The site considered here, on the LexA repressor from Planctomycetia, posed a problem of mixed chemistry. Its strands offered backbone hydrogen-bonding groups and nonpolar side chains, while the adjoining loops were rich in aspartate. A binder had to cover the oily surface without leaving polar groups buried and unpaired.

The target sequence was: MKPTKPGRGRPRQTEITEGQSRALDELSAAIDRNGIAPTMTELGEQLGITAASAHQLILQLERKGYVRRQPRKARSLRVIRRPSQSIGSMKSVPLIGVVKAGPAMLAEENRLGEVMVASGLVGRGQCFALEISGDSMKDADMRNGDVVIVRRQLIAENGEIIVAMIDDEATVKRLETDDGVVRLMPENRKYKPIEVQPDSDFRVLGKVIGVSRKSES

The starting design, a 67-residue minibinder, was: HKRVILMQIEIEFDGELYVFFFTKDGNKPRLVYSPSNLSPDDPDYKELYEKALERFEEEIEKLEEEE

Computed backbone of the complex, before any changes:
């Protein structure tokens, strides 16, 4: 096995032809229905093509790493990969119960579950998720019960929405920092800005980078 | 848009945690908040402030190098 195989020297491609995709789907369905892999004749009948054509589609799927078979064993085809963006492009972010400073926030006992988030959004940093309570950020489209995704970081820019603590009380607000004054701004005119006092115990816990809302249906 | 930052610097000293907040005013650091548990008259204030400032400058250099 000497030569470089398809997919080496370049990132592995997830693209397969429409015909190859149909064959992969039918192979999966047949295994689910029957508990055993179909023959090429059976697969061809389901796809409306010849057994030889089905064999070619399976050869391409095998070369691209989507199926595997045991040599010289009938009905040994298995699906080992699917063309999917969701699993390969998602990262799990812990949903926390109690907002707190320091590493205890991400401890196992403080985790309520996980939220799946696009990998490009999360990047390399540590993130956590928390459920919004109340409506002070309504005009930024953050509603009671929404889940916000927060990147843990100690830096914040003017105008970013952050999770902060003031005297052990957590809040989600837009940061306004101007000439030595820090204000935590609601996005709802029913609420007043919070001006951080010099004698307050103030912490920035992270930047809100996304909002996840459960489907109502 | 103009980038105005707030950076939290944490210094642990003698079993206590001291939190400073800095911003960058042009090319110069500017202290925004001193720790709520540290008086400016405390004999350790100058040392802790200087440690926090040095760390802020290091973190800012890292941030600017990544741009």
């Amino acid at each position: 096995m000497k030569p470089t195989k398809p997919g080496r020297g370049r990132p592995r491609q997830t693209e397969i032809t429409e015909g190859q995709s149909r064959a992969l789907d039918e192979l999966s369905a047949a295994i689910d229905r029957n508990g055993i892999a179909p023959t090429m004749t059976e697969l061809g009948e389901q796809l409306g093509i010849t057994a030889a054509s089905a064999h070619q589609l399976i050869l391409q799927l095998e070369r691209k790493g989507y199926v595997r078979r045991q040599p010289r064993k009938a009905r040994s085809l298995r699906v080992i990969r699917r063309p999917s963006q969701s699993i390969g492009s998602m990262k799990s972010v812990p949903l926390i119960g109690v907002v707190k400073a320091g590493p205890a926030m991400l401890a196992e006992e403080n985790r309520l579950g996980e939220v799946m988030v696009a990998s490009g959004l999360v990047g390399r940093g540590q993130c956590f998720a928390l459920e919004i309570s109340g409506d002070s950020m309504k005009d930024a489209d953050m509603r009671n019960g929404d889940v916000v995704i927060v990147r843990r970081q100690l830096i914040a820019e003017n105008g970013e929405i952050i999770v902060a603590m003031i005297d052990d009380e957590a809040t989600v607000k837009r940061l306004e920092t101007d000439d030595g004054v820090v204000r935590l701004m609601p996005e709802n005119r029913k609420y007043k800005p919070i001006e951080v006092q010099p004698d307050s115990d103030f912490r920035v816990l992270g930047k809100v980078i996304g909002v996840s809302r459960k489907s109502e249906s | 848009h103009k980038r105005v930052i707030l950076m939290q610097i944490e210094i642990e000293f003698d079993g206590e945690l001291y939190v400073f907040f800095f911003t960058k005013d042009g090319n110069k650091p500017r202290l925004v908040y001193s720790p709520s548990n540290l008086s400016p008259d405390d004999p350790d204030y100058k040392e802790l402030y200087e440690k926090a400032l040095e760390r802020f400058e290091e973190e800012i250099e890292k941030l600017e190098e990544e741009e």

All structures and binding effects were predicted by computation, and nothing was measured experimentally. Residues numbered above 150 belong to the target, and all others named here belong to the binder. In the starting model, the binder's first strand paired with the target backbone at L154 and A156, with further contacts from two more strands, a loop and a helix. Each mutant was built from, and compared with, the best design so far, termed the incumbent.

## Mutant 1

Together, R3H, Q8V, V32L and Y33V were predicted to reduce affinity greatly. No reliable bound arrangement emerged. In the incumbent, R3 formed a salt bridge with target E157, Q8 hydrogen-bonded to the V204 backbone, V32 touched G180, and Y33 covered V182, V196, P198 and F202. Valine lacks both glutamine's amide and tyrosine's reach, so several supports may have gone at once.

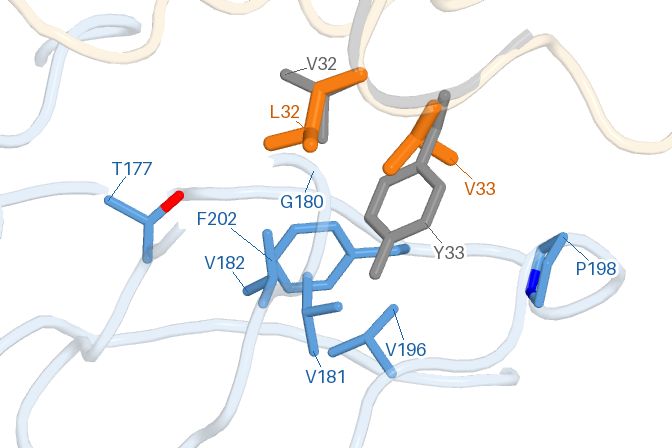
Y33V and V32L, laid onto the earlier pose near target G180, V182 and F202, with old side chains gray, new ones orange and target residues blue. In every panel, a dashed line is a polar contact in that particular model; the text counts only contacts that most of the models share.

## Mutant 2

With I5V and M7F, the modelled grip was about as tight as before, and the incumbent stayed. Both first-strand positions had rested against target I155. F7 preserved that contact, V5 touched E157 instead, and binder E10 gained contact with L154. This surface appeared to tolerate some exchange of nonpolar side chains.

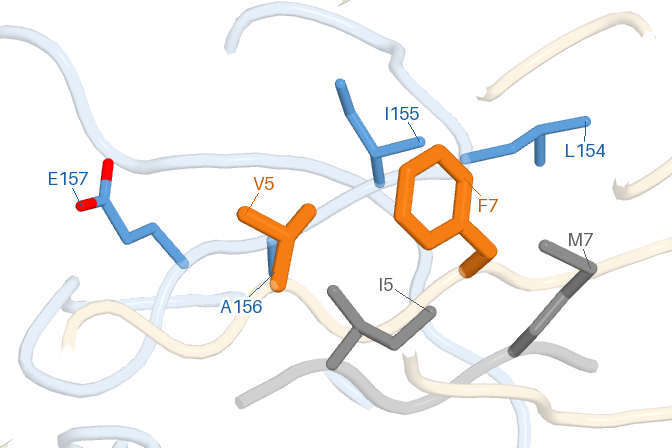
I5V and M7F beside target L154, I155, A156 and E157.

## Mutant 3

The combination R3F, L17R, V19I and S36A hurt predicted binding, and its placement was uncertain. L17 had made no steady contact, V19 lay against target R203, and S36 only grazed the D199–D201 loop. Loss of the R3 salt bridge to E157 was a plausible cause, although it was not tested alone.

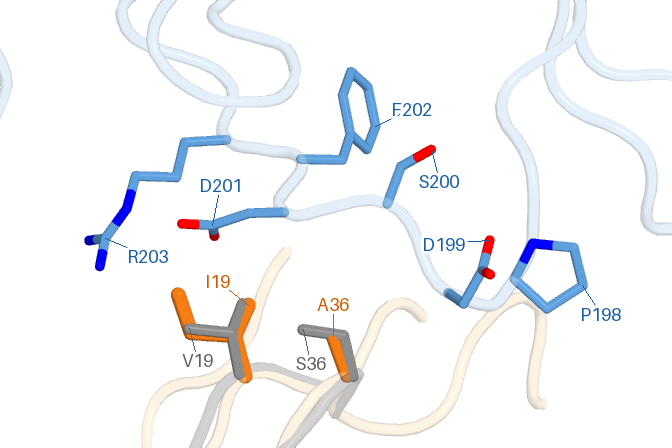
S36A and V19I near target D199, S200, D201 and R203.

## Mutant 4

Against the incumbent, Q8Y with S36Y was predicted to bind far worse, with no dependable pose. Q8 had fitted against target L154 and R203 while bonding to the V204 backbone. A rigid aromatic ring could probably not reproduce that geometry, though the added bulk at position 36 may also have mattered.

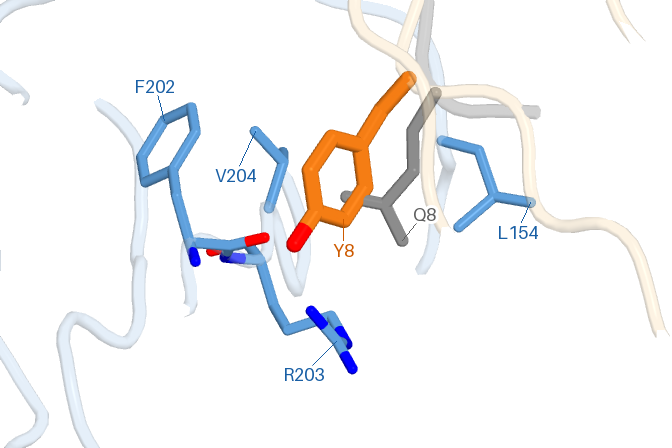
Q8Y, laid onto the earlier pose, near target L154, R203 and V204.

## Mutant 5

The substitutions L6Y, M7F, F21D and R30K sharply lowered computed affinity, leaving the complex unresolved. L6 had nestled among target L175, V182 and F202, and F21 also met F202. A larger, hydroxyl-bearing ring and a carboxylate were likely poor matches for this nonpolar patch. M7F had been tolerated in mutant 2, while R30K kept a positive charge where R30 had touched D179.

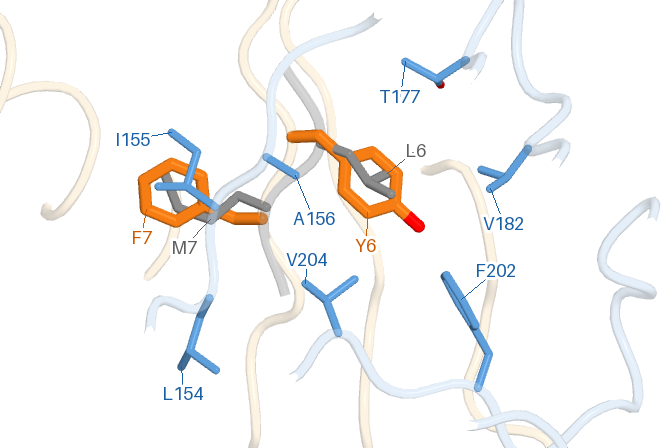
L6Y and M7F, laid onto the earlier pose, near target I155, A156, V182 and F202.

## Mutant 6

V4Y with Q8E had a looser predicted grip and could not be placed with confidence. V4, in the N-terminal loop, had paired with the target N158 backbone and touched T177, where tyrosine may have been too large. Glutamate resembles glutamine in shape but normally cannot donate a hydrogen bond, which may have cost the link to V204.

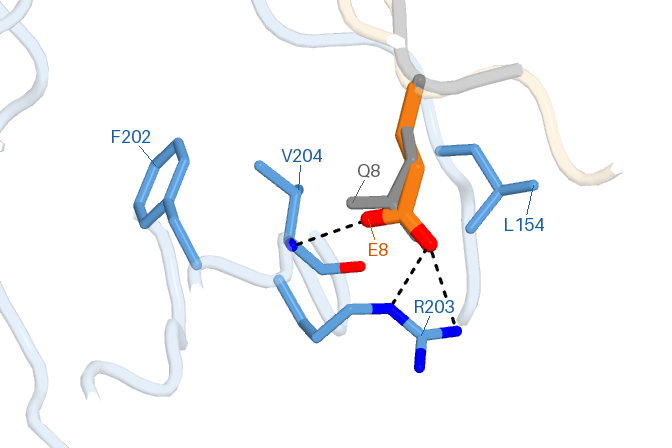
Q8E near target L154, F202, R203 and V204.

## Mutant 7

The set K2R, Y33N, E54K and E61K neither helped nor hurt computed binding appreciably, and was not retained. Positions 2, 54 and 61 made no steady target contact before or after. N33, on the third strand, gave up tyrosine's contacts with V182 and V196 but still touched F202 and hydrogen-bonded to the backbone of Q197, P198 and S200. Polar bonds may thus have offset lost nonpolar cover, aided by new contacts from F21 to V204 and V32 to V182.

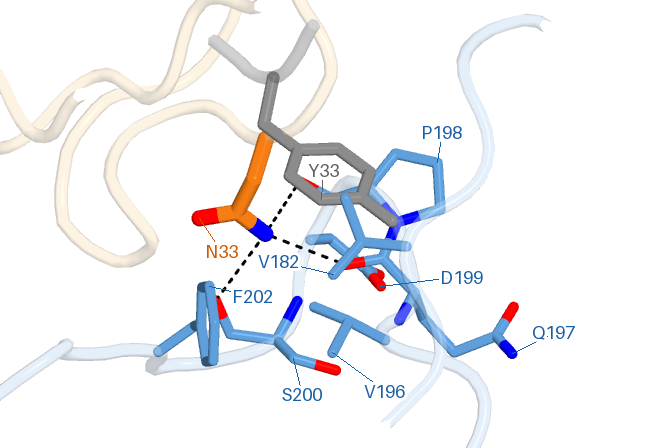
Y33N near target Q197, P198, S200 and F202.

## Mutant 8

Carrying V4I, V32A, Y33F and L63Y, this mutant was predicted to bind better and became the incumbent. I4 kept the N158 backbone bond and reached D178 as well as T177. A32 still touched G180, and F33 preserved tyrosine's nonpolar contacts without its hydrogen bond to V196. On the helix, Y63 retained leucine's contact with I155 and added a hydrogen bond to E157, while binder K2 gained a backbone bond to N158. The gain plausibly arose around this end of the target strand, but no substitution could be credited individually.

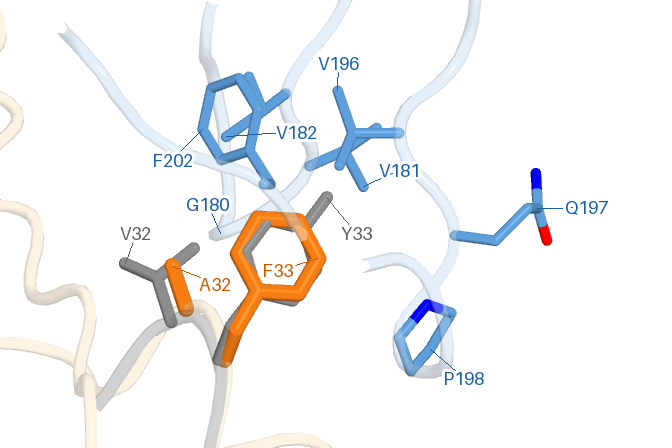
Y33F and V32A near target G180, V182, V196, P198 and F202.

## Mutant 9

I5V, M7E, Q8M and V19I together caused a large drop in predicted affinity, and no trustworthy pose remained. M7E put a charge where methionine had met target I155, and Q8M removed the amide that bonded to V204. Either seemed a likelier cause than the conservative changes at I5 and V19, which had touched E157 and R203.

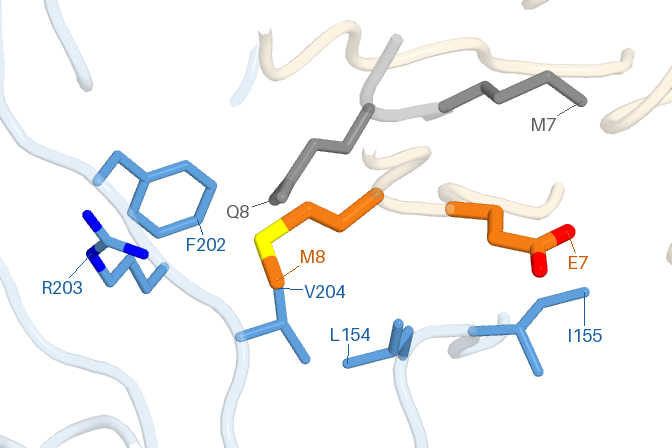
Q8M and M7E near target L154, I155, R203 and V204.

## Mutant 10

With E10Y, F21T, S36D and Y63I, the computed grip was much looser and the binding mode undefined. E10 had only brushed target L154. Threonine at position 21 offered little to cover F202, isoleucine at 63 could not hydrogen-bond to E157, and aspartate at 36 risked repulsion from D199, which serine had touched. Their separate effects were unknown.

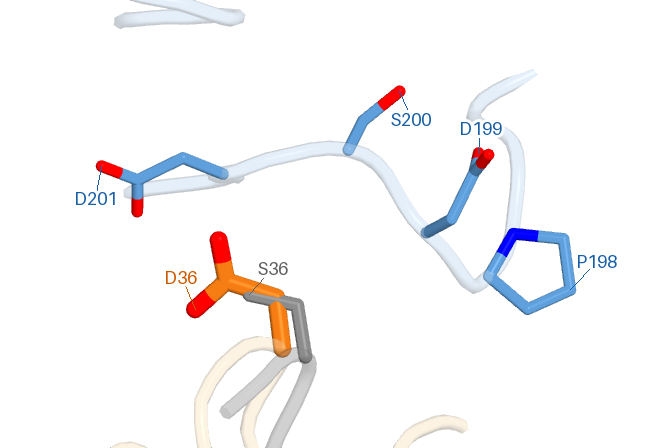
S36D beside target P198, D199, S200 and D201.

## Mutant 11

K2Y, E10Y, F33Y and Y63H jointly hurt modelled binding. Y2 lost lysine's backbone bond to target N158 and its salt bridge with D178, while H63 touched I155 but no longer engaged E157. Y33 bonded to the V182 and V196 backbone but left F202. Y10 gained contact with L154 and R203, although Q8 lost R203. The added contacts apparently did not repay these losses.

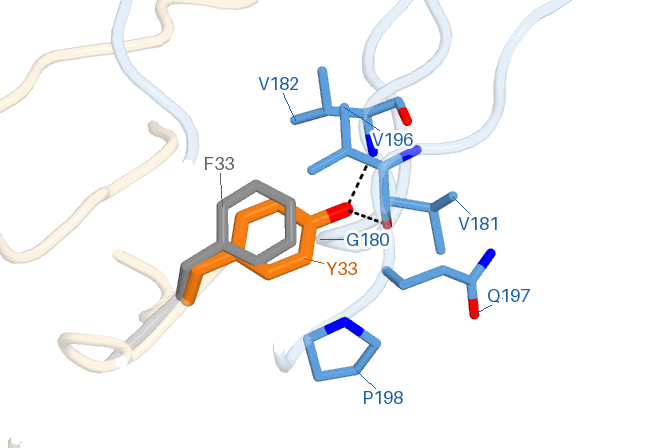
F33Y near target V182, V196, Q197 and P198, with the old binder laid onto the new pose.

## Mutant 12

E10D with F33K was predicted to bind far better, and both were carried into a new incumbent. D10, like E10, scarcely met target L154. K33 relinquished V182 but lay along V196, P198 and F202 and hydrogen-bonded to the backbone of P198 and S200. Lysine probably suited this spot because its methylene chain could cover nonpolar surface while its amine reached the carbonyls of an acidic loop. F21 also gained contact with R203, and K2 lost its D178 salt bridge. The contacts pointed to F33K, though it was never separated from E10D.

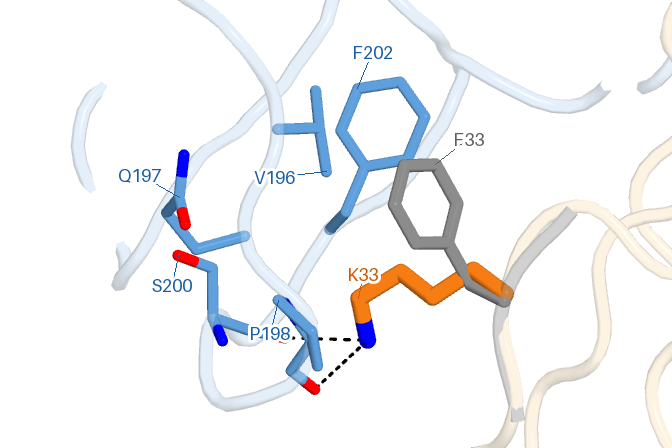
F33K near target V196, P198, S200 and F202, with the old binder laid onto the new pose.

## Mutant 13

R3L with F21W greatly reduced predicted affinity and yielded no credible complex. Leucine could not maintain the salt bridge to target E157, and tryptophan may have crowded the space that F21, on the second strand, occupied against F202 and R203.

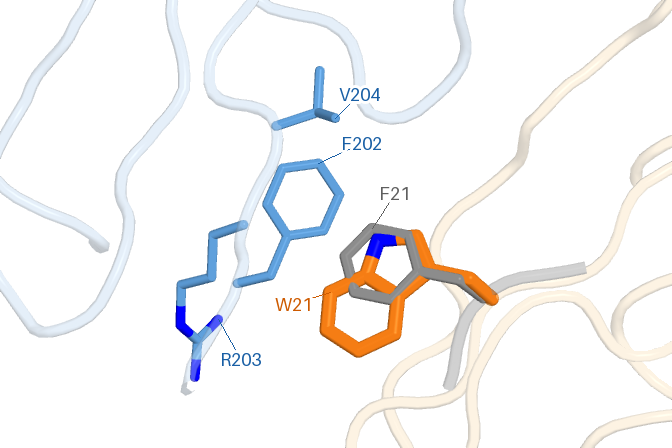
F21W near target F202, R203 and V204.

## Mutant 14

R30Q with S34P left the predicted grip essentially unchanged, so the incumbent stood. Q30 still touched target D179, and its hydrogen bond moved from the backbone of D179 to that of G180. P34 rested on P198, which serine had only skimmed. Arginine's charge therefore seemed dispensable here, and the extra contact brought no net benefit.

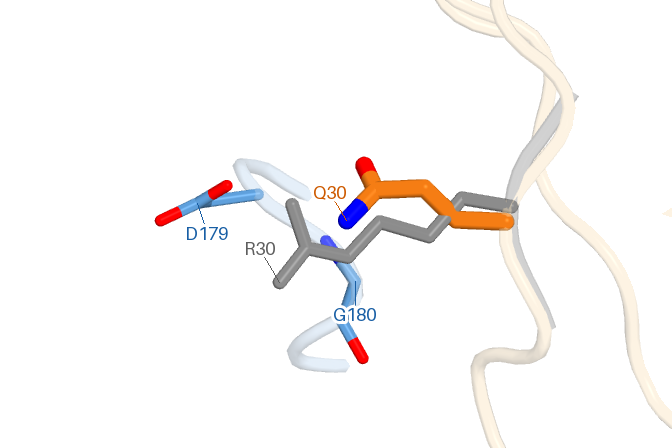
R30Q beside target D179 and G180.

## Mutant 15

The combination I4V, V19I, K33L and Y63L hurt computed binding severely. V4 and I19 kept their predecessors' contacts. L33, however, touched target V182, V196 and F202 while losing P198 and the hydrogen bonds to that loop. L63 lost the bond to E157, and Q8 its contact with R203. Nonpolar contact alone appeared to be a poor replacement for the polar links.

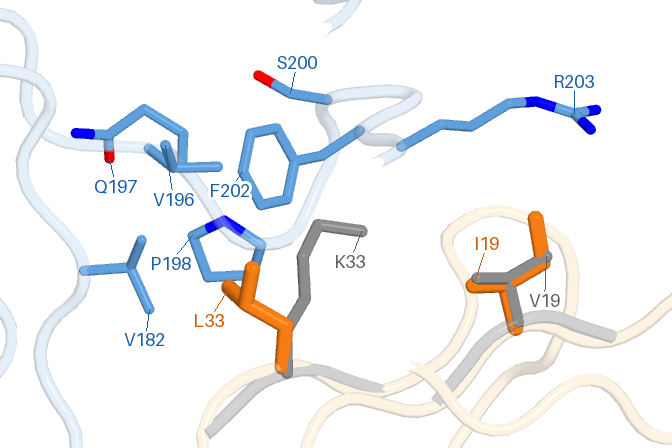
K33L and V19I near target V196, P198, S200, F202 and R203.

## Mutant 16

The mutant bearing F21M, K33Q, S34F and I60A was expected to bind far worse. Q33 touched target F202 and bonded to its backbone, but abandoned V196, P198 and S200. M21 exchanged R203 for V204, F34 hardly reached P198, and A60 lost a marginal contact with I155. S36 also left D199, suggesting a weakened hold on that loop that new contacts between binder T23 and G180 did not offset.

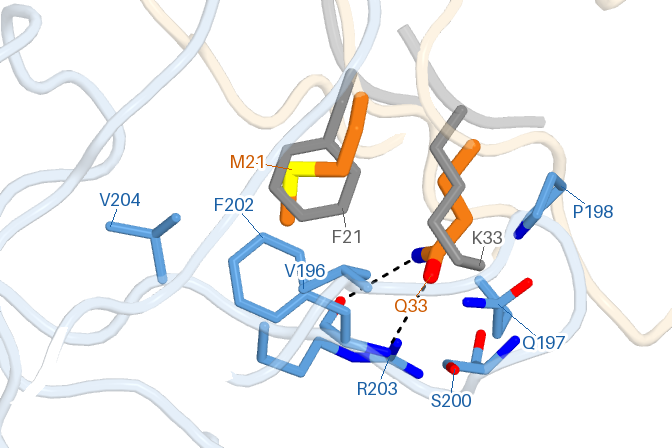
K33Q and F21M near target V196, P198, F202, R203 and V204.

## Mutant 17

R3N, L6Y, S34M and S36Q lowered predicted affinity steeply, and the pose was indeterminate. N3 could form no salt bridge with target E157, and Y6 again brought a bulky ring to the space beside L175 and V182. Both were plausible causes, though the longer side chains near P198 and D199 could not be excluded.

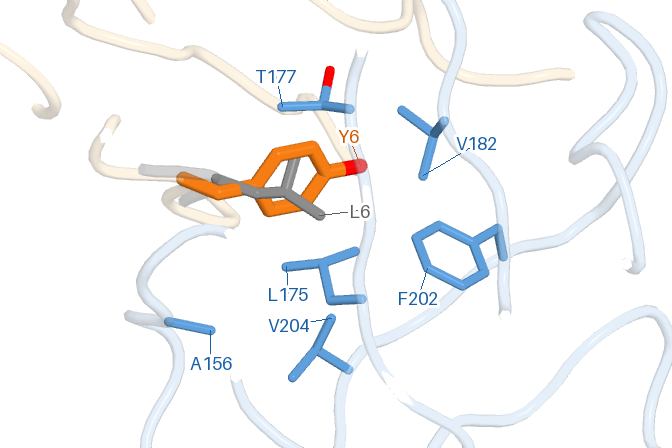
L6Y near target A156, L175, V182 and F202.

## What the predictions favored

The best design overall was mutant 12, which differed from the start by V4I, E10D, V32A, Y33K and L63Y. It was predicted to bind far better than the starting design, with a confidently modelled interface.

Its sequence was: HKRIILMQIDIEFDGELYVFFFTKDGNKPRLAKSPSNLSPDDPDYKELYEKALERFEEEIEKYEEEE

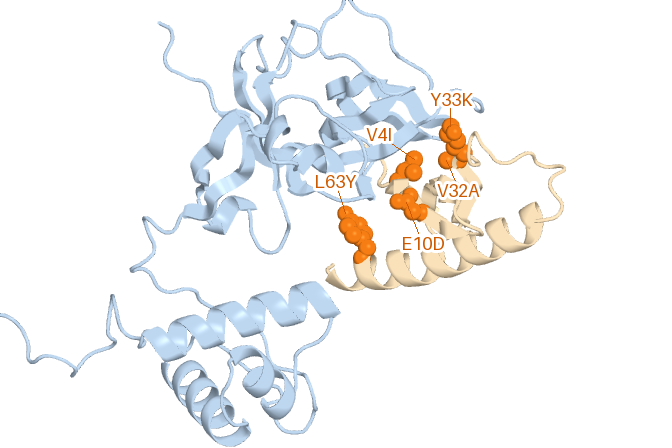
The final complex, with the target pale blue, the binder pale orange and side chains differing from the start as orange spheres.

The predictions favored a binder whose positions 4, 6 and 8 paired with the target backbone at N158, A156 and L154. Around this pairing they favored an aliphatic residue at 4, leucine at 6 against L175 and V182, nonpolar residues at 5 and 7 near I155, and phenylalanine at 21 against F202. The preferred polar partners were R3 and Y63 for E157, Q8 for the V204 backbone, and K33, which combined nonpolar contact with bonds to the P198 and S200 backbone. Positions 30 and 34 allowed some latitude.

Every mutant that replaced R3, L6, Q8 or F21 fared worse, as did those that later replaced K33 or Y63. Because substitutions always came in groups, these preferences remained inferences. Within that limit, the predictions argued against enlarging positions 6 or 21, placing carboxylates against the nonpolar patches, or giving up the polar links to E157, V204 and the P198–S200 loop.